# Substitutions in a minibinder against a bacterial methyltransferase domain protein

## The starting interface

The starting design is a 70-residue, three-helix minibinder directed at a bacterial methylated-DNA-[protein]-cysteine S-methyltransferase DNA binding domain-containing protein.

Target sequence: MSIESSPVPLNKTARIEAIIALIPAGRVVSYGQVADLAGLPGRARLVGKVLRETDKVLPWHRVLGAAGTISLPKGSPSFAEQTGRLQREGVVVIGGRVRMKEWQWQPDLAELLFLLPF

Starting binder sequence: NENMTEEERKLAKKVIYIYEILRHRGLKTLRYMLRKLKKAYKERPEERKFTKAFIKVTKQLIKEKEAAQQ

Folding the sequences together gives this model.
Amino acid sequence: MSIESSPVPLNKTARIEAIIALIPAGRVVSYGQVADLAGLPGRARLVGKVLRETDKVLPWHRVLGAAGTISLPKGSPSFAEQTGRLQREGVVVIGGRVRMKEWQWQPDLAELLFLLPF
Amino acid sequence: NENMTEEERKLAKKVIYIYEILRHRGLKTLRYMLRKLKKAYKERPEERKFTKAFIKVTKQLIKEKEAAQQ
């Protein structure tokens, strides 16, 4: 166990989950962006791990690779589900890719910090 | 030796999180943040203890980064 906690432990998983829960319908984020907003710059892989292991109902479909790619195998049921959920929210998905410049969530950091549940 | 109230515990967690988020930001972002927080302090009386702690952390980080640029 090599990770040091603060005097009041800040659960990295809970921070990532809280950010993802706030992504609005019709917007998308990258794994790296979730990590940055959770105060964990450079921890994009941790975001992926949290999404695979979480028992919470989260809008996981709104989280994409940096280039706007759906990171699931094409042709898989999970790929189709993510695509369908995004399309039902009005997000344009072409060839398993979303145009991040058009669809990326751009929250105001001050407002986000007031919304977090902790 | 004193036990913290639940509200005090929540504030402490938020202060630590605010520090973690803001410590990696540049002066431009921190100064923007300070302006927004001063406005929120006036407009959200029910959150003034929290917003005051936010302002304190943000001001401290600005001072530290300005000193580092000397």

All structures and binding effects described here are computed predictions, not experimental measurements.

On binder helix 1, Lys14, Tyr17 and Ile21 lie against a target surface that includes Leu10, Arg15, Ala38, Leu116 and Phe118. In the following loop, binder His24 and Arg25 meet target Pro41 and Asp36, respectively. Helices 2 and 3 cover the target stretch from Asp108 to Phe114. Each step makes a substitution in the parent, meaning the best binder so far, and is judged against it.

## Helix 2 contacts

If the binder undergoes L37I, its complex with the target is predicted to form about as readily. Binder Leu37 rests on target Phe114, whereas isoleucine makes no lasting contact. Binder Thr51 now reaches the same ring, which may compensate. The parent is retained.

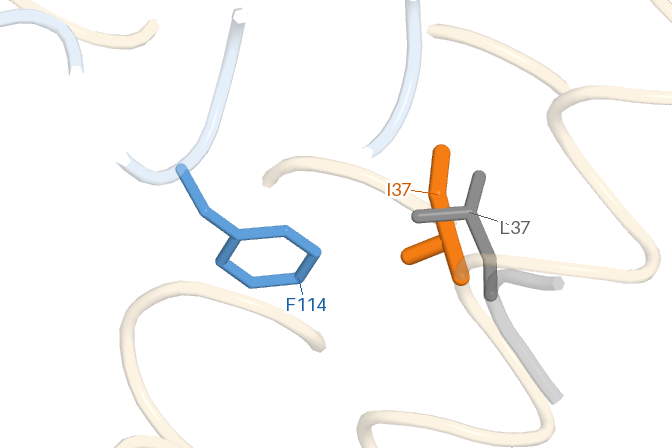
L37I near target Phe114, with the old side chain in gray, the new one in orange and target residues in blue. Dashes in these pictures mark polar contacts in a single prediction; the text follows the consensus of the predictions, so the two can differ.

Put simply, K36Q is expected to leave the binder sticking much as before. Binder Lys36 forms salt bridges with target Asp108 and Glu111 and lies against Ala110, while glutamine only grazes Ala110. The charge pairs seem to add little, perhaps because water competes for them. Lysine stays.

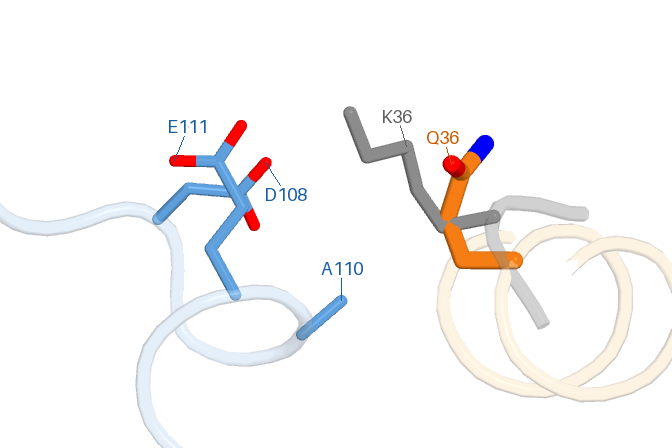
K36Q with target Asp108, Ala110 and Glu111.

## Helix 1 and the following loop

Under the K14N variant, the modelled interaction is disfavoured. Binder Lys14 lies against target Phe118 and hydrogen-bonds to its backbone. Asparagine may be too short to do the same, although the variant cannot be placed reliably on the target. The substitution is dropped.

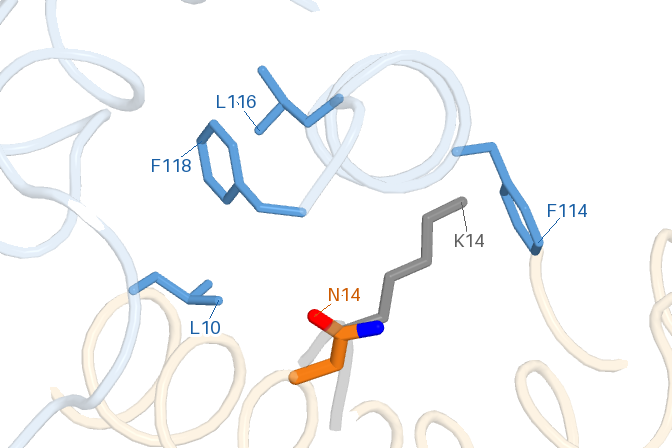
K14N with target Leu10, Phe114, Leu116 and Phe118.

With A12L, the complex is expected to form about as readily as the parent's. Binder Ala12 has no stable contact, and leucine only brushes target Pro7, so the added bulk apparently finds little to bury. Alanine is kept.

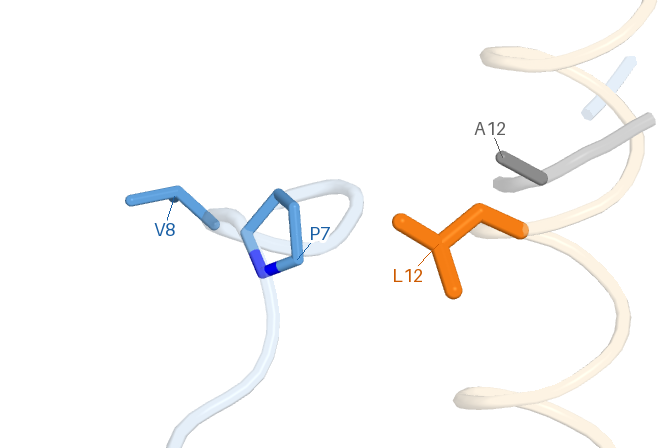
A12L with target Pro7 and Val8.

K13L leaves the predicted grip on the target about the same. Binder Lys13 lightly touches target Val8, while leucine settles against target Pro7 and binder Phe50 loses contact with target Phe114. The gain and loss may offset each other, and the parent stands.

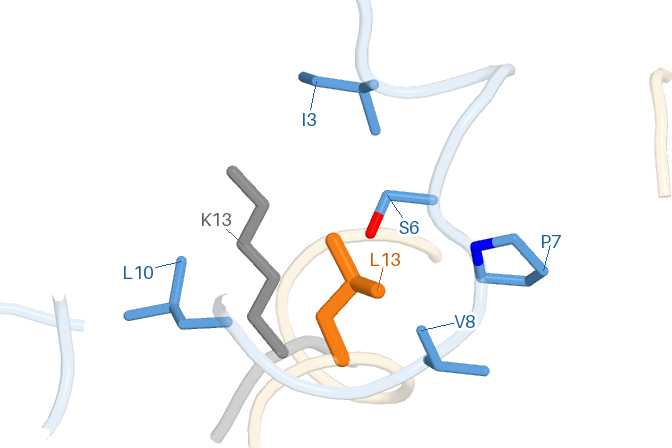
K13L with target Ile3, Ser6, Pro7, Val8 and Leu10.

Under R25D, interaction with the target is predicted to be disfavoured. Binder Arg25 hydrogen-bonds to the backbone of target Asp36, and the variant yields no dependable bound arrangement. A plausible reason is that aspartate cannot donate this bond and brings negative charge near an acidic residue. Arginine is retained.

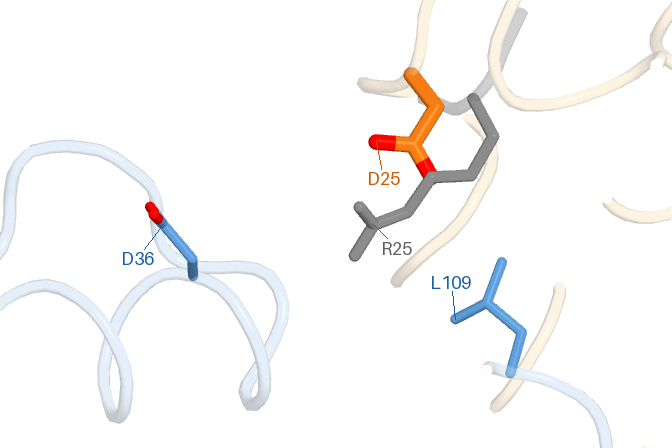
R25D with target Asp36 and Leu109.

If the binder undergoes Y17M, the modelled complex forms more readily. Binder Tyr17 contacts target Leu10, Arg15, Leu116 and Phe118, and methionine keeps all but Arg15. Elsewhere, binder Leu22 gains target Leu113, while binder Ile21 leaves target Ala38. A flexible, nonpolar chain may fit this largely hydrophobic patch better than a rigid ring bearing a hydroxyl. This variant becomes the parent.

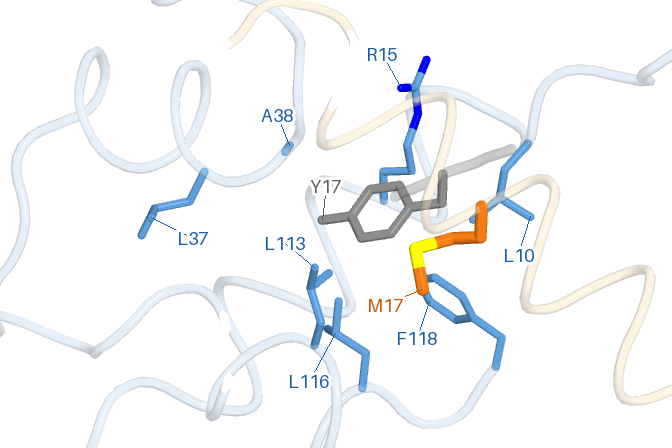
Y17M amid target residues including Leu10, Arg15, Leu116 and Phe118.

Put simply, L22F is predicted to make the binder stick less tightly. Binder Leu22 sits against target Leu109 and Leu113, where a larger ring may not fit. With no trustworthy placement of the variant, crowding remains a conjecture. Leucine stays.

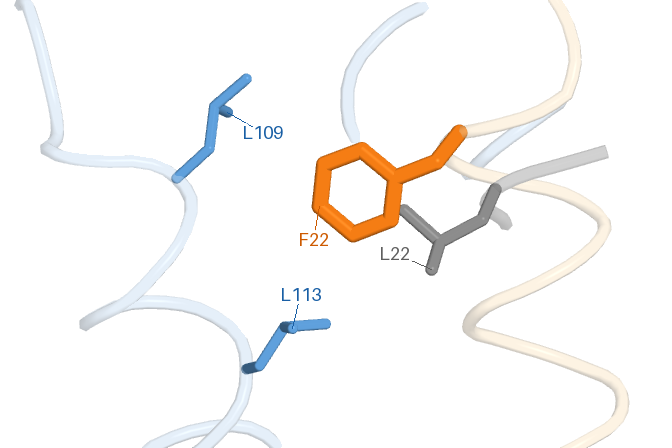
L22F with target Leu109 and Leu113.

Under the E20F variant, the computed interaction is favoured. Binder Glu20 only skims target Pro9, Arg15 and Gly39, whereas phenylalanine lies against Arg15. Binder Met4, Ala12 and Lys13 also close onto target Val8, although binder Ile21 and Leu22 lose target Leu113. Aromatic rings can pair well with arginine, which may explain the advantage over a glutamate that forms no salt bridge. E20F is carried forward.

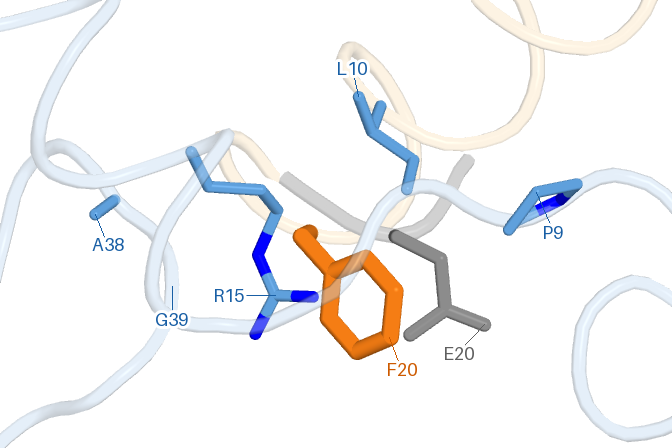
E20F with target Pro9, Leu10, Arg15, Ala38 and Gly39.

With I18S, the complex is predicted to form far more readily. Both isoleucine and serine contact target Leu113, and binder Ile21 gains a contact with target Leu112. The smaller residue may let helix 1 seat more comfortably, but the contacts do not account for so large an effect. I18S joins Y17M+E20F in the parent.

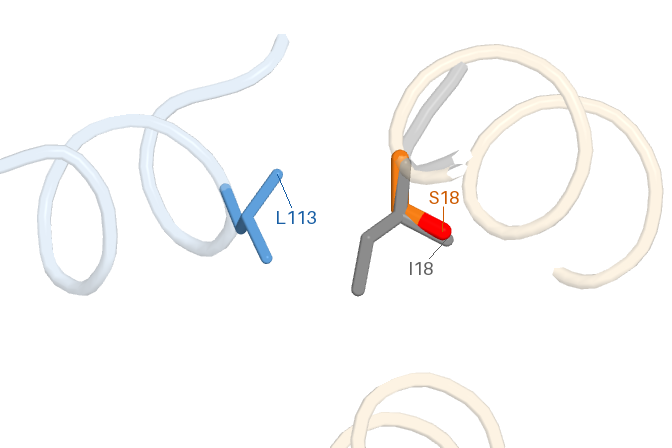
I18S with target Leu113.

## The N-terminal loop and the far end of helix 1

M4A is expected to leave the binder sticking about as tightly. Binder Met4 rests on target Val8, and alanine gives up that contact without replacing it, suggesting that it contributes little. The parent is unchanged.

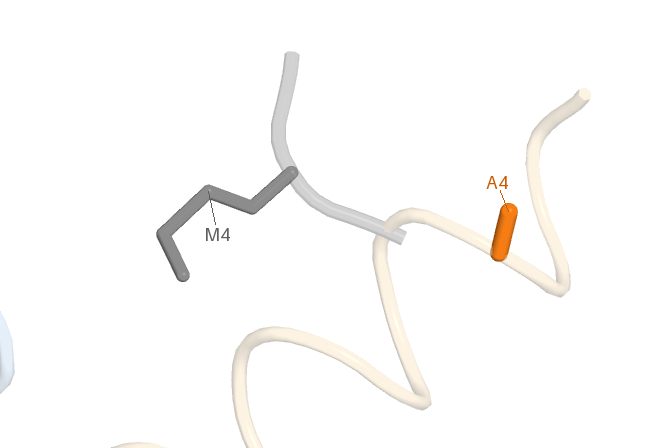
M4A, with the old binder superposed on the new pose and no target residue near enough to draw.

Under N1S, the predicted interaction is disfavoured. Binder Asn1 grazes target Pro7, and serine has no persistent contact. Binder Lys10, Met17 and Ile21 lose target Phe118, Ile19 and Leu112, respectively, though binder Lys14 gains a hydrogen bond to the target backbone at Phe118. These distant losses may matter, but the faint terminal contact does not explain them. Asparagine is kept.

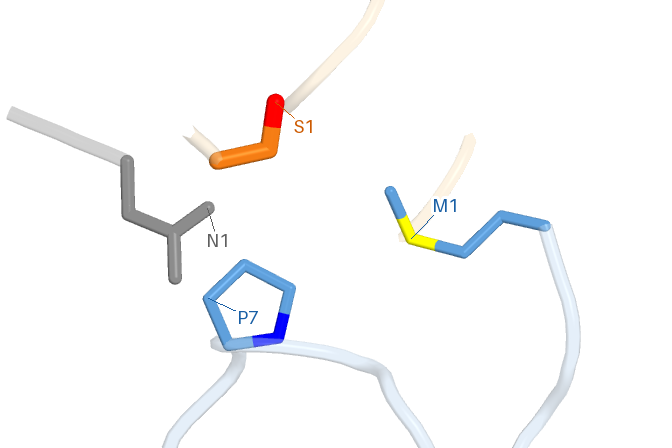
N1S with target Met1 and Pro7.

If the binder undergoes F20Q, the complex is expected to form far less readily. The packing of binder Phe20 against target Arg15 gives way to glancing contacts with Arg15 and Gly39, and binder Met4 and Ala12 release target Val8. Since glutamine and glutamate both fare worse than phenylalanine, the benefit probably comes from the ring and not merely from removing a charge. Phenylalanine stays.

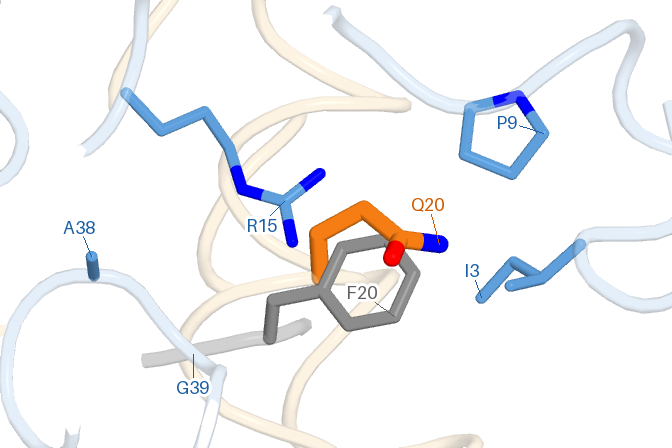
F20Q with target Ile3, Pro9, Arg15, Ala38 and Gly39.

Put simply, R23P makes the modelled binder stick far less tightly. Binder Arg23 has no stable target contact, yet the variant cannot be positioned with any certainty. Proline lacks a backbone amide hydrogen and probably distorts the end of helix 1, just before binder His24 and Arg25. The substitution is discarded.

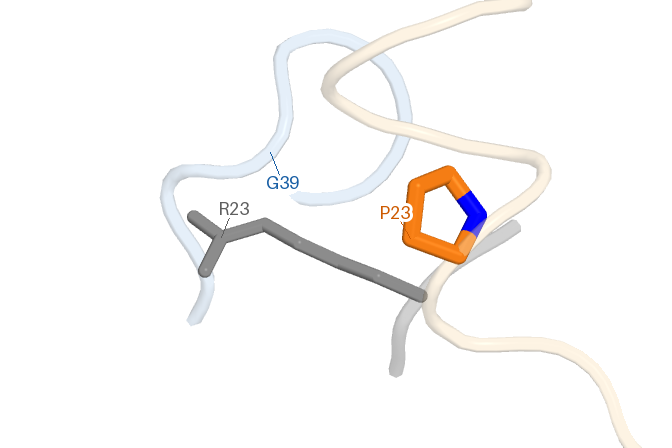
R23P with target Gly39.

## Helix 3 and the loop contacts

Under the F54V variant, interaction with the target is predicted to be favoured. Binder Phe54 lies against target Leu113 and Phe114, while valine scarcely reaches Leu113. However, binder Phe50 now engages both residues, and binder Ile21 shifts from target Leu112 to Leu116. Removing bulk may allow these other side chains to fit better. F54V enters the parent.

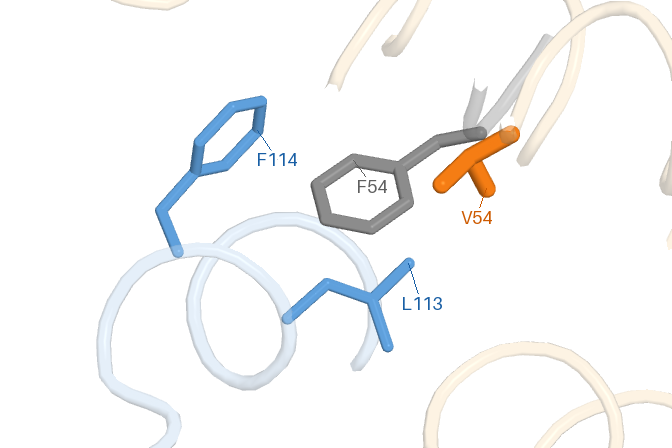
F54V with target Leu113 and Phe114.

With R25I, the computed complex forms far less readily. Isoleucine preserves the contact of binder Arg25 with target Leu109 but loses its salt bridge and backbone hydrogen bond to target Asp36. Binder His24 also loses its bond to that backbone. Together with R25D, this suggests that the position needs a long, positively charged hydrogen-bond donor. Arginine is retained.

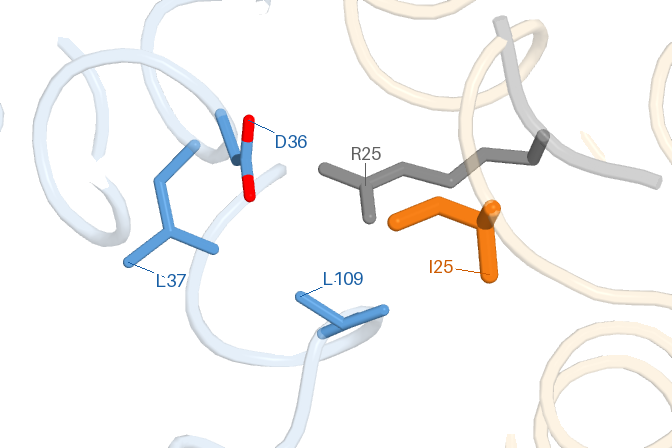
R25I with target Asp36, Leu37 and Leu109.

M4I is predicted to leave the binder sticking much as before. Isoleucine only brushes target Val8, against which binder Met4 rests. As with M4A, weakening this contact appears to cost little, and the parent stands.

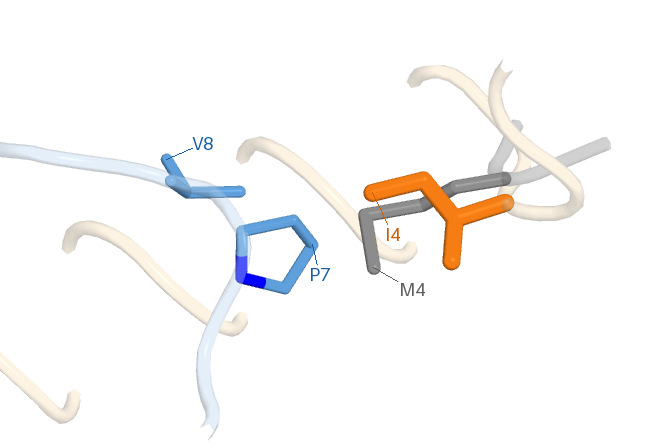
M4I with target Pro7 and Val8.

## The interface as a whole

The best design carries Y17M+I18S+E20F+F54V. It is predicted to bind far better than the starting design, and its interface is modelled with confidence.

Final binder sequence: NENMTEEERKLAKKVIMSYFILRHRGLKTLRYMLRKLKKAYKERPEERKFTKAVIKVTKQLIKEKEAAQQ

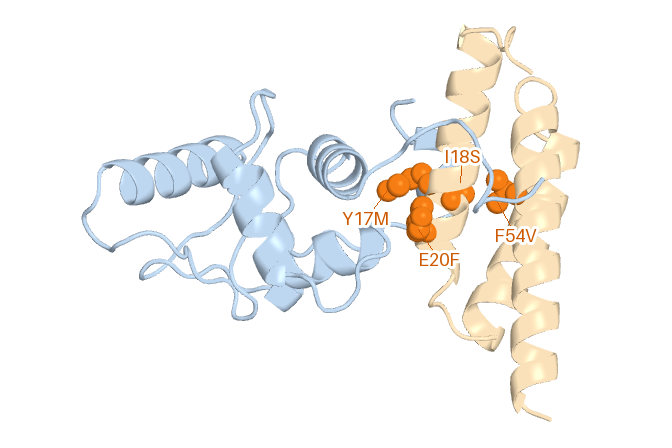
The final complex, with the target in pale blue, the binder in pale orange and side chains that differ from the start as orange spheres.

On binder helix 1, the predictions favour flexible, nonpolar methionine at position 17 against target Leu10, Leu116 and Phe118, an aromatic ring at 20 against target Arg15, and lysine at 14 beside target Phe118. In the following loop, they favour arginine at 25, paired with target Asp36. Around target Leu113 and Phe114, they prefer the smaller of the binder residues compared: serine at 18, leucine at 22 and valine at 54, with binder Phe50 supplying aromatic packing.

Binder positions 4, 12, 13, 36 and 37 tolerate the substitutions tried. The changes to avoid, according to the predictions, are asparagine at 14, glutamate or glutamine at 20, aspartate or isoleucine at 25, proline at 23, extra bulk facing target Leu113 and, for unclear reasons, serine at 1.